# Helix against helix: a minibinder for a gene transfer agent protein

A threonine at the end of one target helix is the most distinctive residue of this site, offering both a methyl group for packing and a hydroxyl for hydrogen bonding. Behind it runs a surface rich in alanine and other aliphatic residues, bordered by charges. The target is a bacterial protein of the gene transfer agent family, and the binder is a helical minibinder of 94 residues.

Target sequence: MANPLKGEIPLTLGSETYKCRLSIDALVRIEDELDKGILELATAIAEAKVRIRTLIVVLRHALRGGGNDFDDKKVGSIIQDVGIVIASTEVAKLLAATLTDNDSEEEVDKKKVVA

Starting binder: MTFEELKKEIEEMLEKNPELREIFEELLEENGLSLDNEILLSFLAIFLVFLEEYRRKLKKGELTPRHKEFFAKIFKIAEKSIKEYVEEERKKKN

Predicted structure:
């Protein structure tokens, strides 16, 4: 069961509900792996232009943070089963809940300046 | 979660935001669209997810000016995407 005192967020993907958590370390790894800032990722989701690889990377780190050690193949199969619309919505829930709890997310301001 | 379950979740979120509900319902009716449109539902779902979190944190006093700027950018992007998609769908019906 997800514990909000630990920063855990319940995410329902198909018939299963998973504990998820995005620590600041996980966010840094996501940004490094995707070579994109968090606002850029949220923007892609809001524009319905998010790549499946992006969903896989975000979900893999979030699921690991909640105790689920899934590889990309497993995460990809979950996304395939629920569809990109459902998966994108759940990732948006993660981003919305997590990013505003971390004061070190100055990346949003940097992307605004560069643009 | 199924498409119909997502649709119900969106409708519940709109009940929590009656001013937005009225705006979206009018937009949909004027353009002959409904929440049965999966792409439109996706745009609405994303917008409402960020809005619900914004409102929740605003009630708790947990939003810094940087948080508010972040949410404002996302809301503008989502609104633009919804309006553009609705206009594209309206043109297809003509």
């Amino acid at each position: 069961m997800a514990n909000p005192l630990k920063g855990e967020i319940p995410l329902t993907l198909g018939s299963e509900t998973y504990k998820c958590r995005l620590s600041i370390d996980a966010l840094v790894r996501i940004e490094d792996e995707l070579d994109k800032g968090i606002l850029e990722l949220a923007t892609a989701i809001a524009e319905a232009k998010v790549r499946i690889r992006t969903l896989i990377v975000v979900l893999r780190h979030a699921l690991r943070g909640g105790g689920n050690d899934f590889d990309d193949k497993k995460v990809g199969s979950i996304i395939q089963d629920v569809g990109i619309v459902i998966a994108s919505t759940e990732v948006a829930k993660l981003l919305a809940a997590t990013l505003t709890d971390n004061d070190s997310e100055e990346e949003v301001d940097k992307k605004k300046v560069v643009a | 979660m199924t498409f119909e379950e997502l649709k119900k979740e969106i409708e519940e979120m709109l009940e929590k935001n009656p001013e937005l509900r009225e705006i979206f319902e009018e937009l949909l009716e004027e353009n002959g669209l409904s929440l049965d449109n999966e792409i439109l539902l996706s745009f609405l779902a994303i917008f409402l997810v960020f809005l619900e979190e914004y409102r929740r944190k605003l009630k708790k006093g947990e939003l810094t000016p940087r948080h508010k700027e972040f949410f404002a950018k996302i809301f503008k992007i989502a609104e633009k995407s919804i309006k553009e998609y609705v206009e594209e769908e309206r043109k297809k019906k003509n």

The threonine is target Thr100, and the starting binder meets it with Lys57, His67 and Phe71. Binder helices 3 and 4 supply most of the interface, with further contacts from the amino terminus and helix 1. All structures and effects described here are computed, not measured, with each outcome drawn from a comparison of scores for predicted interfaces. Every mutant is built on the current lead, the best design so far, and judged against it. Edits always refer to the binder.

## Contacts along helices 3 and 4

Phe70Gln is predicted to stabilize the complex greatly. The phenylalanine in helix 4 packs against target Leu39, and the glutamine keeps that contact. Elsewhere, binder Phe50 reaches target Leu95 and binder Arg66 pairs with target Asp103, while binder Lys57 loses its salt bridge to target Asp101. A flexible, polar side chain may suit this edge of the site better than a bulky ring, although the local contacts do not explain so large a gain. This mutant becomes the current lead.

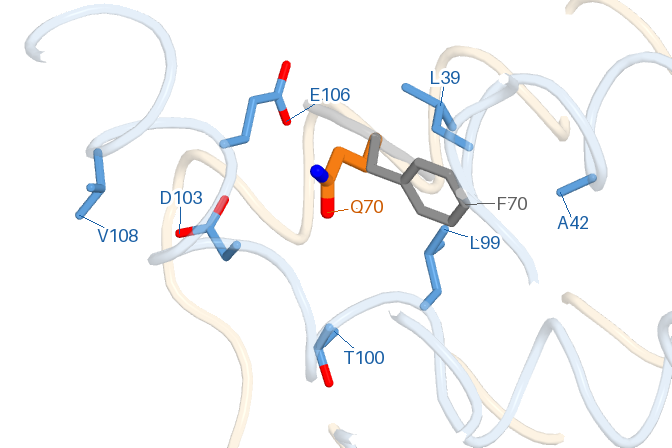
Phe70Gln near target Leu39, Ala42 and Leu99, with the old side chain in gray, the new one in orange and target residues in blue. Dashes in these pictures mark polar contacts in a single prediction; the text follows the consensus of the predictions, so the two can differ.

Ser42Gln leaves the score essentially unchanged. Both side chains rest on target Val85 from helix 3, so the longer one finds no new partner, and a few contacts elsewhere lapse, including that of binder Ile46 with target Thr89. The position seems to have room for either polar residue. The edit is not kept.

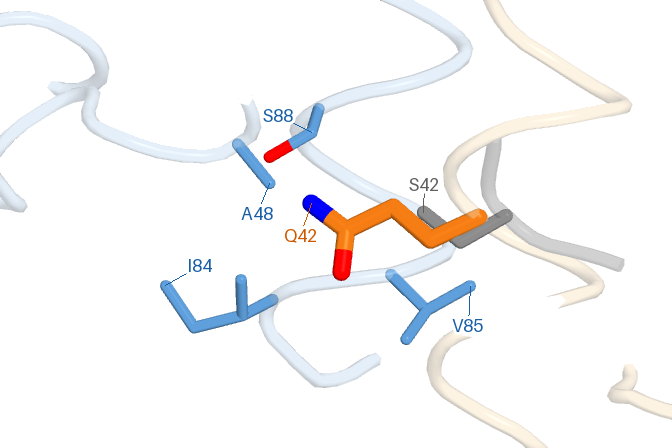
Ser42Gln beside target Ala48, Ile84, Val85 and Ser88.

The double mutant Gln70Asn with Phe71Arg is far inferior by the score. In the current lead these binder residues pack on target Leu39 and Leu99, respectively, but the mutant cannot be placed on the target with confidence. Asparagine may be too short to reach the first leucine, and arginine may bring an unwelcome charge to the second. Their separate effects are unknown.

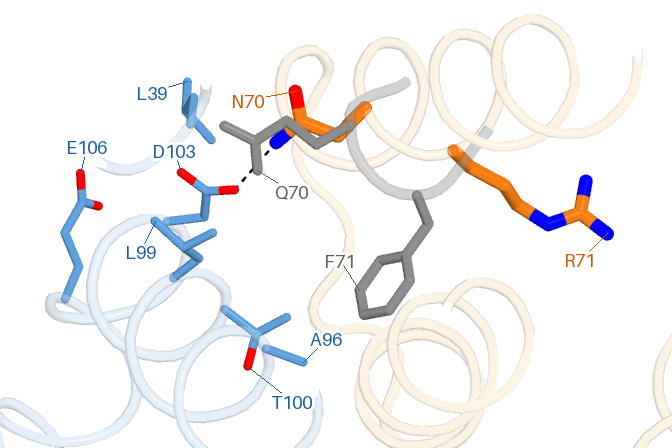
Gln70Asn and Phe71Arg with target Leu39, Leu99 and Thr100.

Together, Phe43His, Leu63Thr and Ile77Asn are predicted to destabilize the complex. Binder Phe43 covers target Glu47 and Ala48, whereas histidine retains only the alanine. Threonine at loop position 63 gives up the leucine's faint contact with target Thr100. Asn77 preserves the isoleucine's packing on target Thr43 and Glu47 and adds a hydrogen bond to the glutamate. That bond may fail to repay the lost nonpolar surface, but no single edit can be blamed.

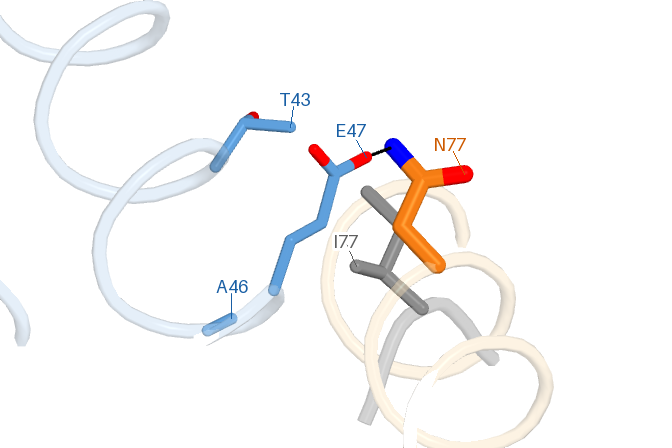
Ile77Asn facing target Thr43, Ala46 and Glu47.

## The Thr100 region and the Thr89–Lys93 face

His67Gln scores about level with the current lead. The histidine in helix 4 packs on target Thr100 and Asp103. Glutamine stays on Thr100 and forms hydrogen bonds with the target's Leu99 backbone, Asn102 and Glu105, as suits an amide at the end of a helix. However, binder Glu9 loses its salt bridge to target Lys93 and binder Met1 leaves target Glu90, which may offset the gains. The current lead keeps its histidine.

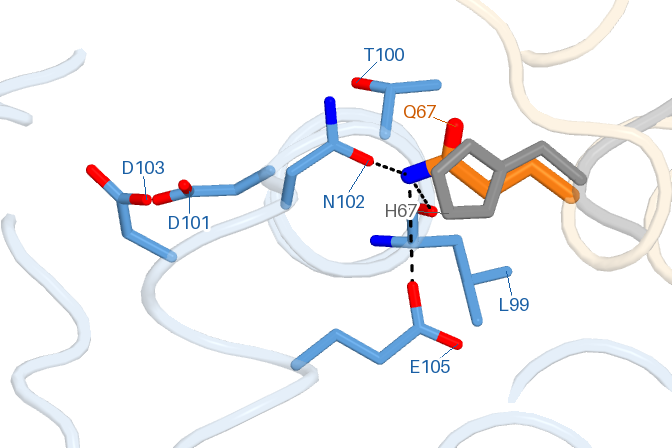
His67Gln among target Leu99, Thr100, Asn102 and Glu105.

A large predicted destabilization follows Leu41Glu. The leucine in helix 3 has no consistent target contact. The glutamate forms a salt bridge with target Lys93, but does so with the binder in a different pose. The new charge may favor a poorer arrangement or disturb the binder's own packing; either way, one attractive ion pair does not ensure a better interface.

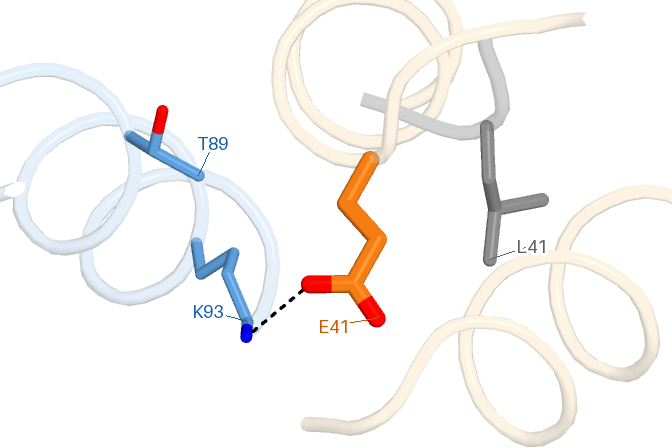
Leu41Glu near target Thr89 and Lys93, with the old binder superimposed on the new pose.

By the score, Ala45Ser with Val86Ile is inferior. Binder Ala45 only grazes target Thr89, and serine makes a hydrogen bond to it. Binder position 86, in helix 4, has no regular target contact with either residue. Meanwhile, binder Leu6 parts from target Ile86, and binder Arg66 and His67 both lose target Asp103. The new hydrogen bond does not carry the pair, and the cost cannot be assigned to either edit.

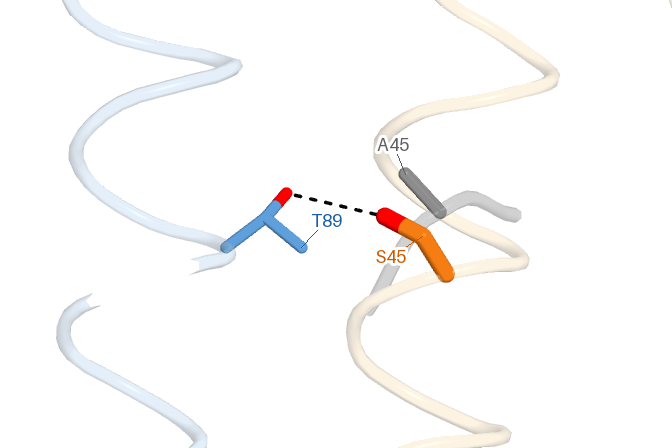
Ala45Ser opposite target Thr89.

## The amino terminus, the loop at 63 and the start of helix 3

Met1Trp is predicted to destabilize the complex severely. The methionine makes a backbone-to-backbone hydrogen bond with target Gly14 and packs on target Glu90, while the mutant yields no reliable binding arrangement. Tryptophan has the same backbone groups, so the likelier difficulty is fitting its large, rigid ring where a flexible chain lies.

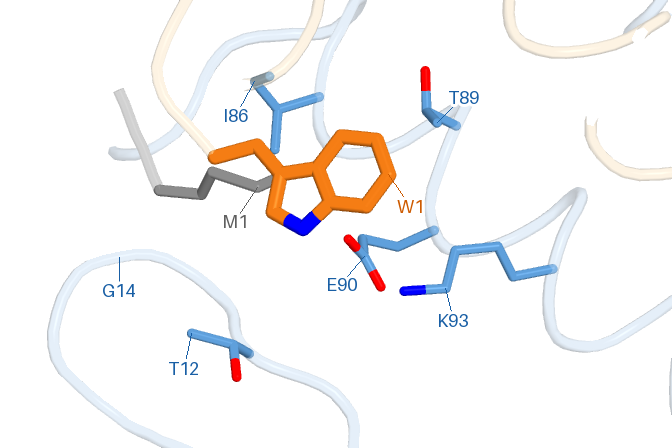
Met1Trp near target Thr12, Gly14 and Glu90.

Leu63Pro also proves far inferior by the score. The leucine merely brushes target Thr100, yet with proline the prediction no longer settles on a dependable pose. So faint a contact hardly accounts for this. Proline restricts the backbone and lacks an amide hydrogen, and it may distort the loop that positions helix 4 against helix 3.

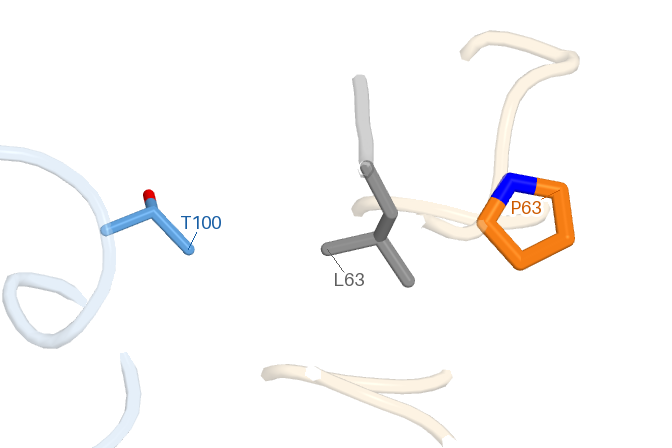
Leu63Pro by target Thr100, with the mutant overlaid on the earlier design's pose.

Combining Leu41Glu with Ser42Gln is predicted to be strongly destabilizing. No trustworthy pose emerges, so neither the packing of binder position 42 on target Val85 nor any salt bridge from Glu41 can be assessed. Since Ser42Gln alone is neutral and Leu41Glu alone is very costly, the glutamate is the probable cause.

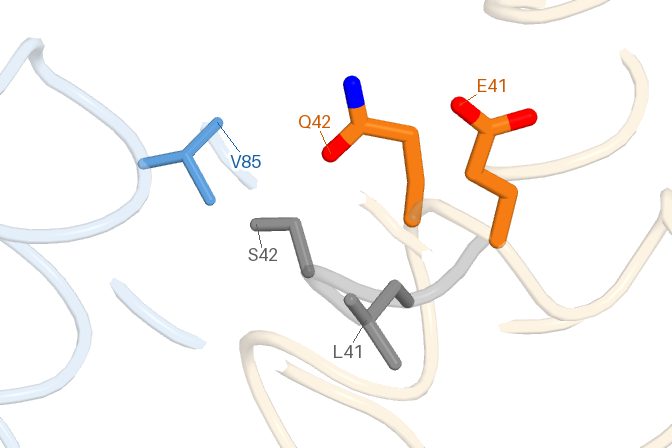
Leu41Glu and Ser42Gln near target Val85, with the mutant overlaid on the earlier design's pose.

The triple mutant Ile39Gln, Ser42Gln and His67Gln is predicted to stabilize the complex. Binder Ile39 has no lasting target contact, whereas glutamine lightly touches target Ala48. Gln42 stays on target Val85. Gln67 packs on target Thr100 and hydrogen bonds to the target's Leu99 backbone and Asn102, and binder Glu53 and Leu63 also close on Thr100. Because the edits at 42 and 67 are each neutral alone, the gain may come from Ile39Gln or from the combination. All three pass into the current lead.

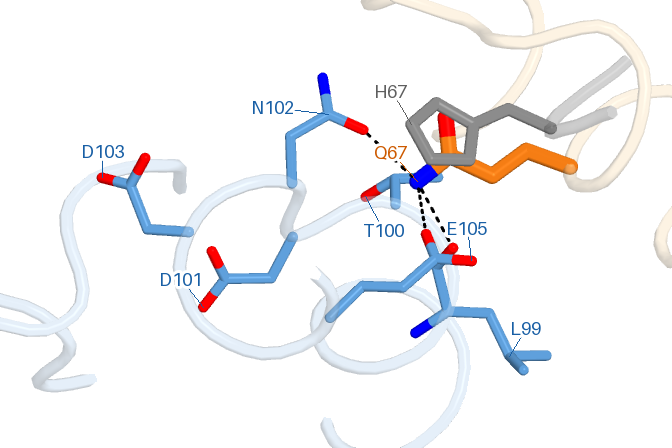
His67Gln, one of the three edits, with target Leu99, Thr100 and Asn102.

## The binder's outer surface and the Ile45–Ala46 patch

Lys8Glu, Glu19Lys and Lys73Gln together make no appreciable difference to the score. The two charge reversals, in helices 1 and 2, make no steady contact with the target. Position 73 in helix 4 skims target Leu39 and Thr43 as either lysine or glutamine. Binder Arg66 gains a salt bridge to target Asp109 without evident benefit, and the edits are left behind.

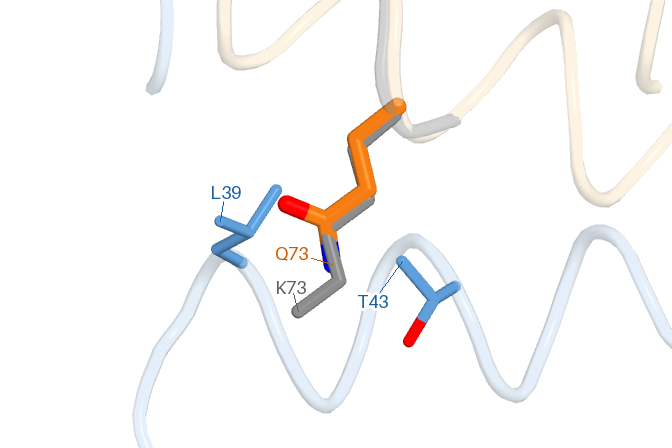
Lys73Gln alongside target Leu39 and Thr43.

Phe47Asn is inferior to the current lead by the score. The phenylalanine in helix 3 does not consistently touch the target, whereas asparagine packs on target Ala46 and hydrogen bonds to its backbone. At the same time, binder Ile46 loses its contact with that alanine and binder Phe43 loses target Glu47. The new bond may thus come at the expense of neighboring packing.

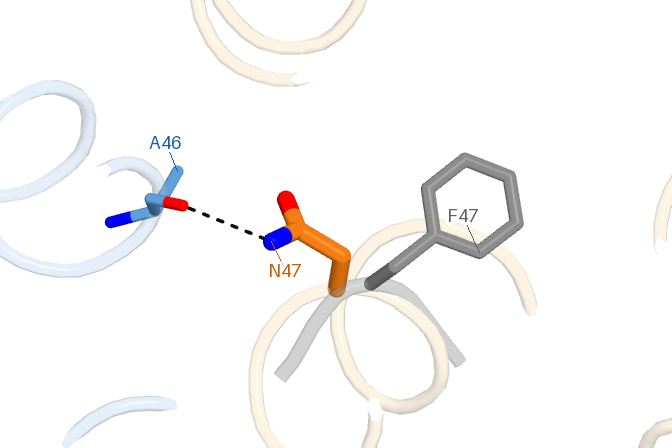
Phe47Asn next to target Ala46.

Pairing Ile46Thr with Phe47Asn is predicted to stabilize the complex. Binder Ile46 packs on target Ile45, Ala46 and Ala92. The threonine retains Ile45 and Ala92, touches target Ser88 and hydrogen bonds to the backbone of Ile45, while binder Asn47 again bonds to the backbone of target Ala46. Binder Met1 also shifts its backbone hydrogen bond from target Gly14 to Thr12.

Adding the threonine therefore turns a loss into a gain, perhaps because its smaller, polar side chain lets both residues satisfy adjacent backbone groups without crowding. Ile46Thr is not tested alone, so it may equally depend on the asparagine. The double mutant becomes the current lead.

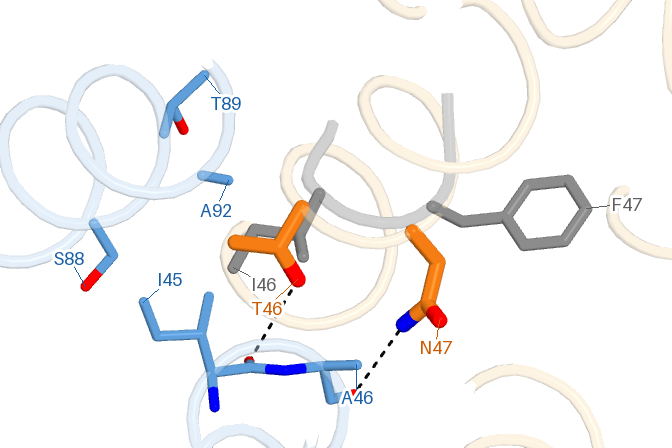
Ile46Thr and Phe47Asn against target Ile45, Ala46, Ser88 and Ala92.

## Helix 3 opposite Thr100

With Glu53Ala, predicted stability stays about the same. The glutamate packs on target Ala96 and Thr100 and hydrogen bonds to the threonine, whereas alanine scarcely reaches either. That bond apparently contributes little, perhaps because water could serve as well. Glu53 is retained.

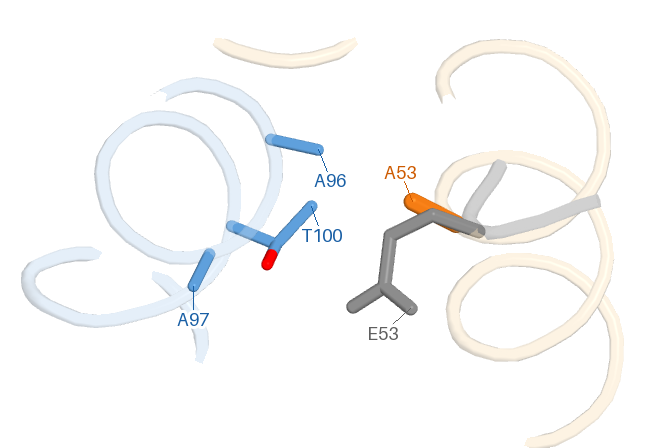
Glu53Ala across from target Ala96, Ala97 and Thr100.

Lys57Met is likewise neither superior nor inferior by the score. Both side chains pack on target Thr100, suggesting that the lysine's hydrocarbon stem provides the contact and its charge matters little here. Binder Ile74 gains target Thr43, while binder Leu63 loses Thr100. The current lead stands.

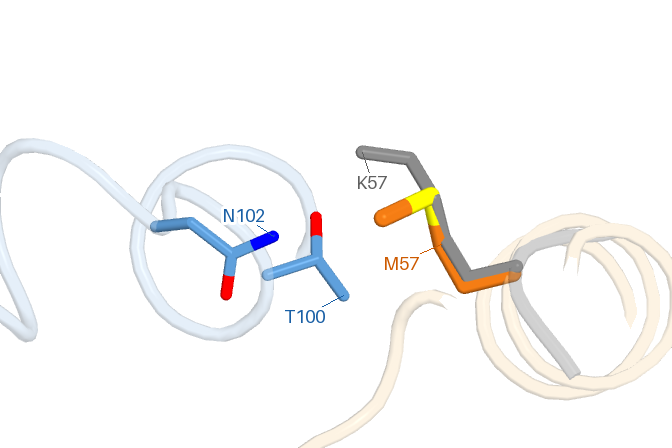
Lys57Met near target Thr100 and Asn102.

## The interface as a whole

The best design carries Ile39Gln, Ser42Gln, Ile46Thr, Phe47Asn, His67Gln and Phe70Gln. It is far superior to the starting binder by the score, and its interface is predicted with confidence.

Final binder: MTFEELKKEIEEMLEKNPELREIFEELLEENGLSLDNEQLLQFLATNLVFLEEYRRKLKKGELTPRQKEQFAKIFKIAEKSIKEYVEEERKKKN

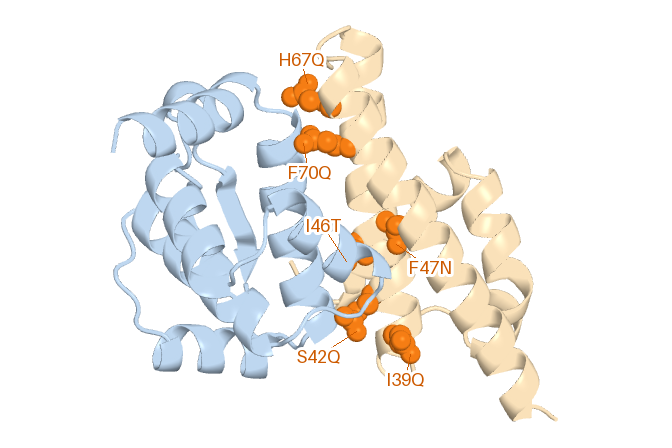
The final complex, with the target in pale blue, the binder in pale orange and the side chains that differ from the start as orange spheres.

The predictions favor a nonpolar center flanked by uncharged polar residues. In the center, binder Val49, Phe50, Phe71 and Ile74 cover target Leu39, Ala42, Ala92, Leu95, Ala96 and Leu99, although none of these binder residues is varied alone. Binder Phe43 and Ile77 shelter target Glu47. Glutamine is strongly preferred to phenylalanine at binder position 70, and Thr46 with Asn47 is favored as a pair that bonds to the backbone of target Ile45 and Ala46. Glutamines at binder positions 39, 42 and 67 help as a group, while positions 53 and 57 tolerate the uncharged replacements tried.

The predictions disfavor glutamate at binder position 41, tryptophan at 1, proline at 63, Asn70 combined with Arg71, and Asn47 while Ile46 remains. More generally, they favor new polar contacts only where the pose and the surrounding packing are largely preserved.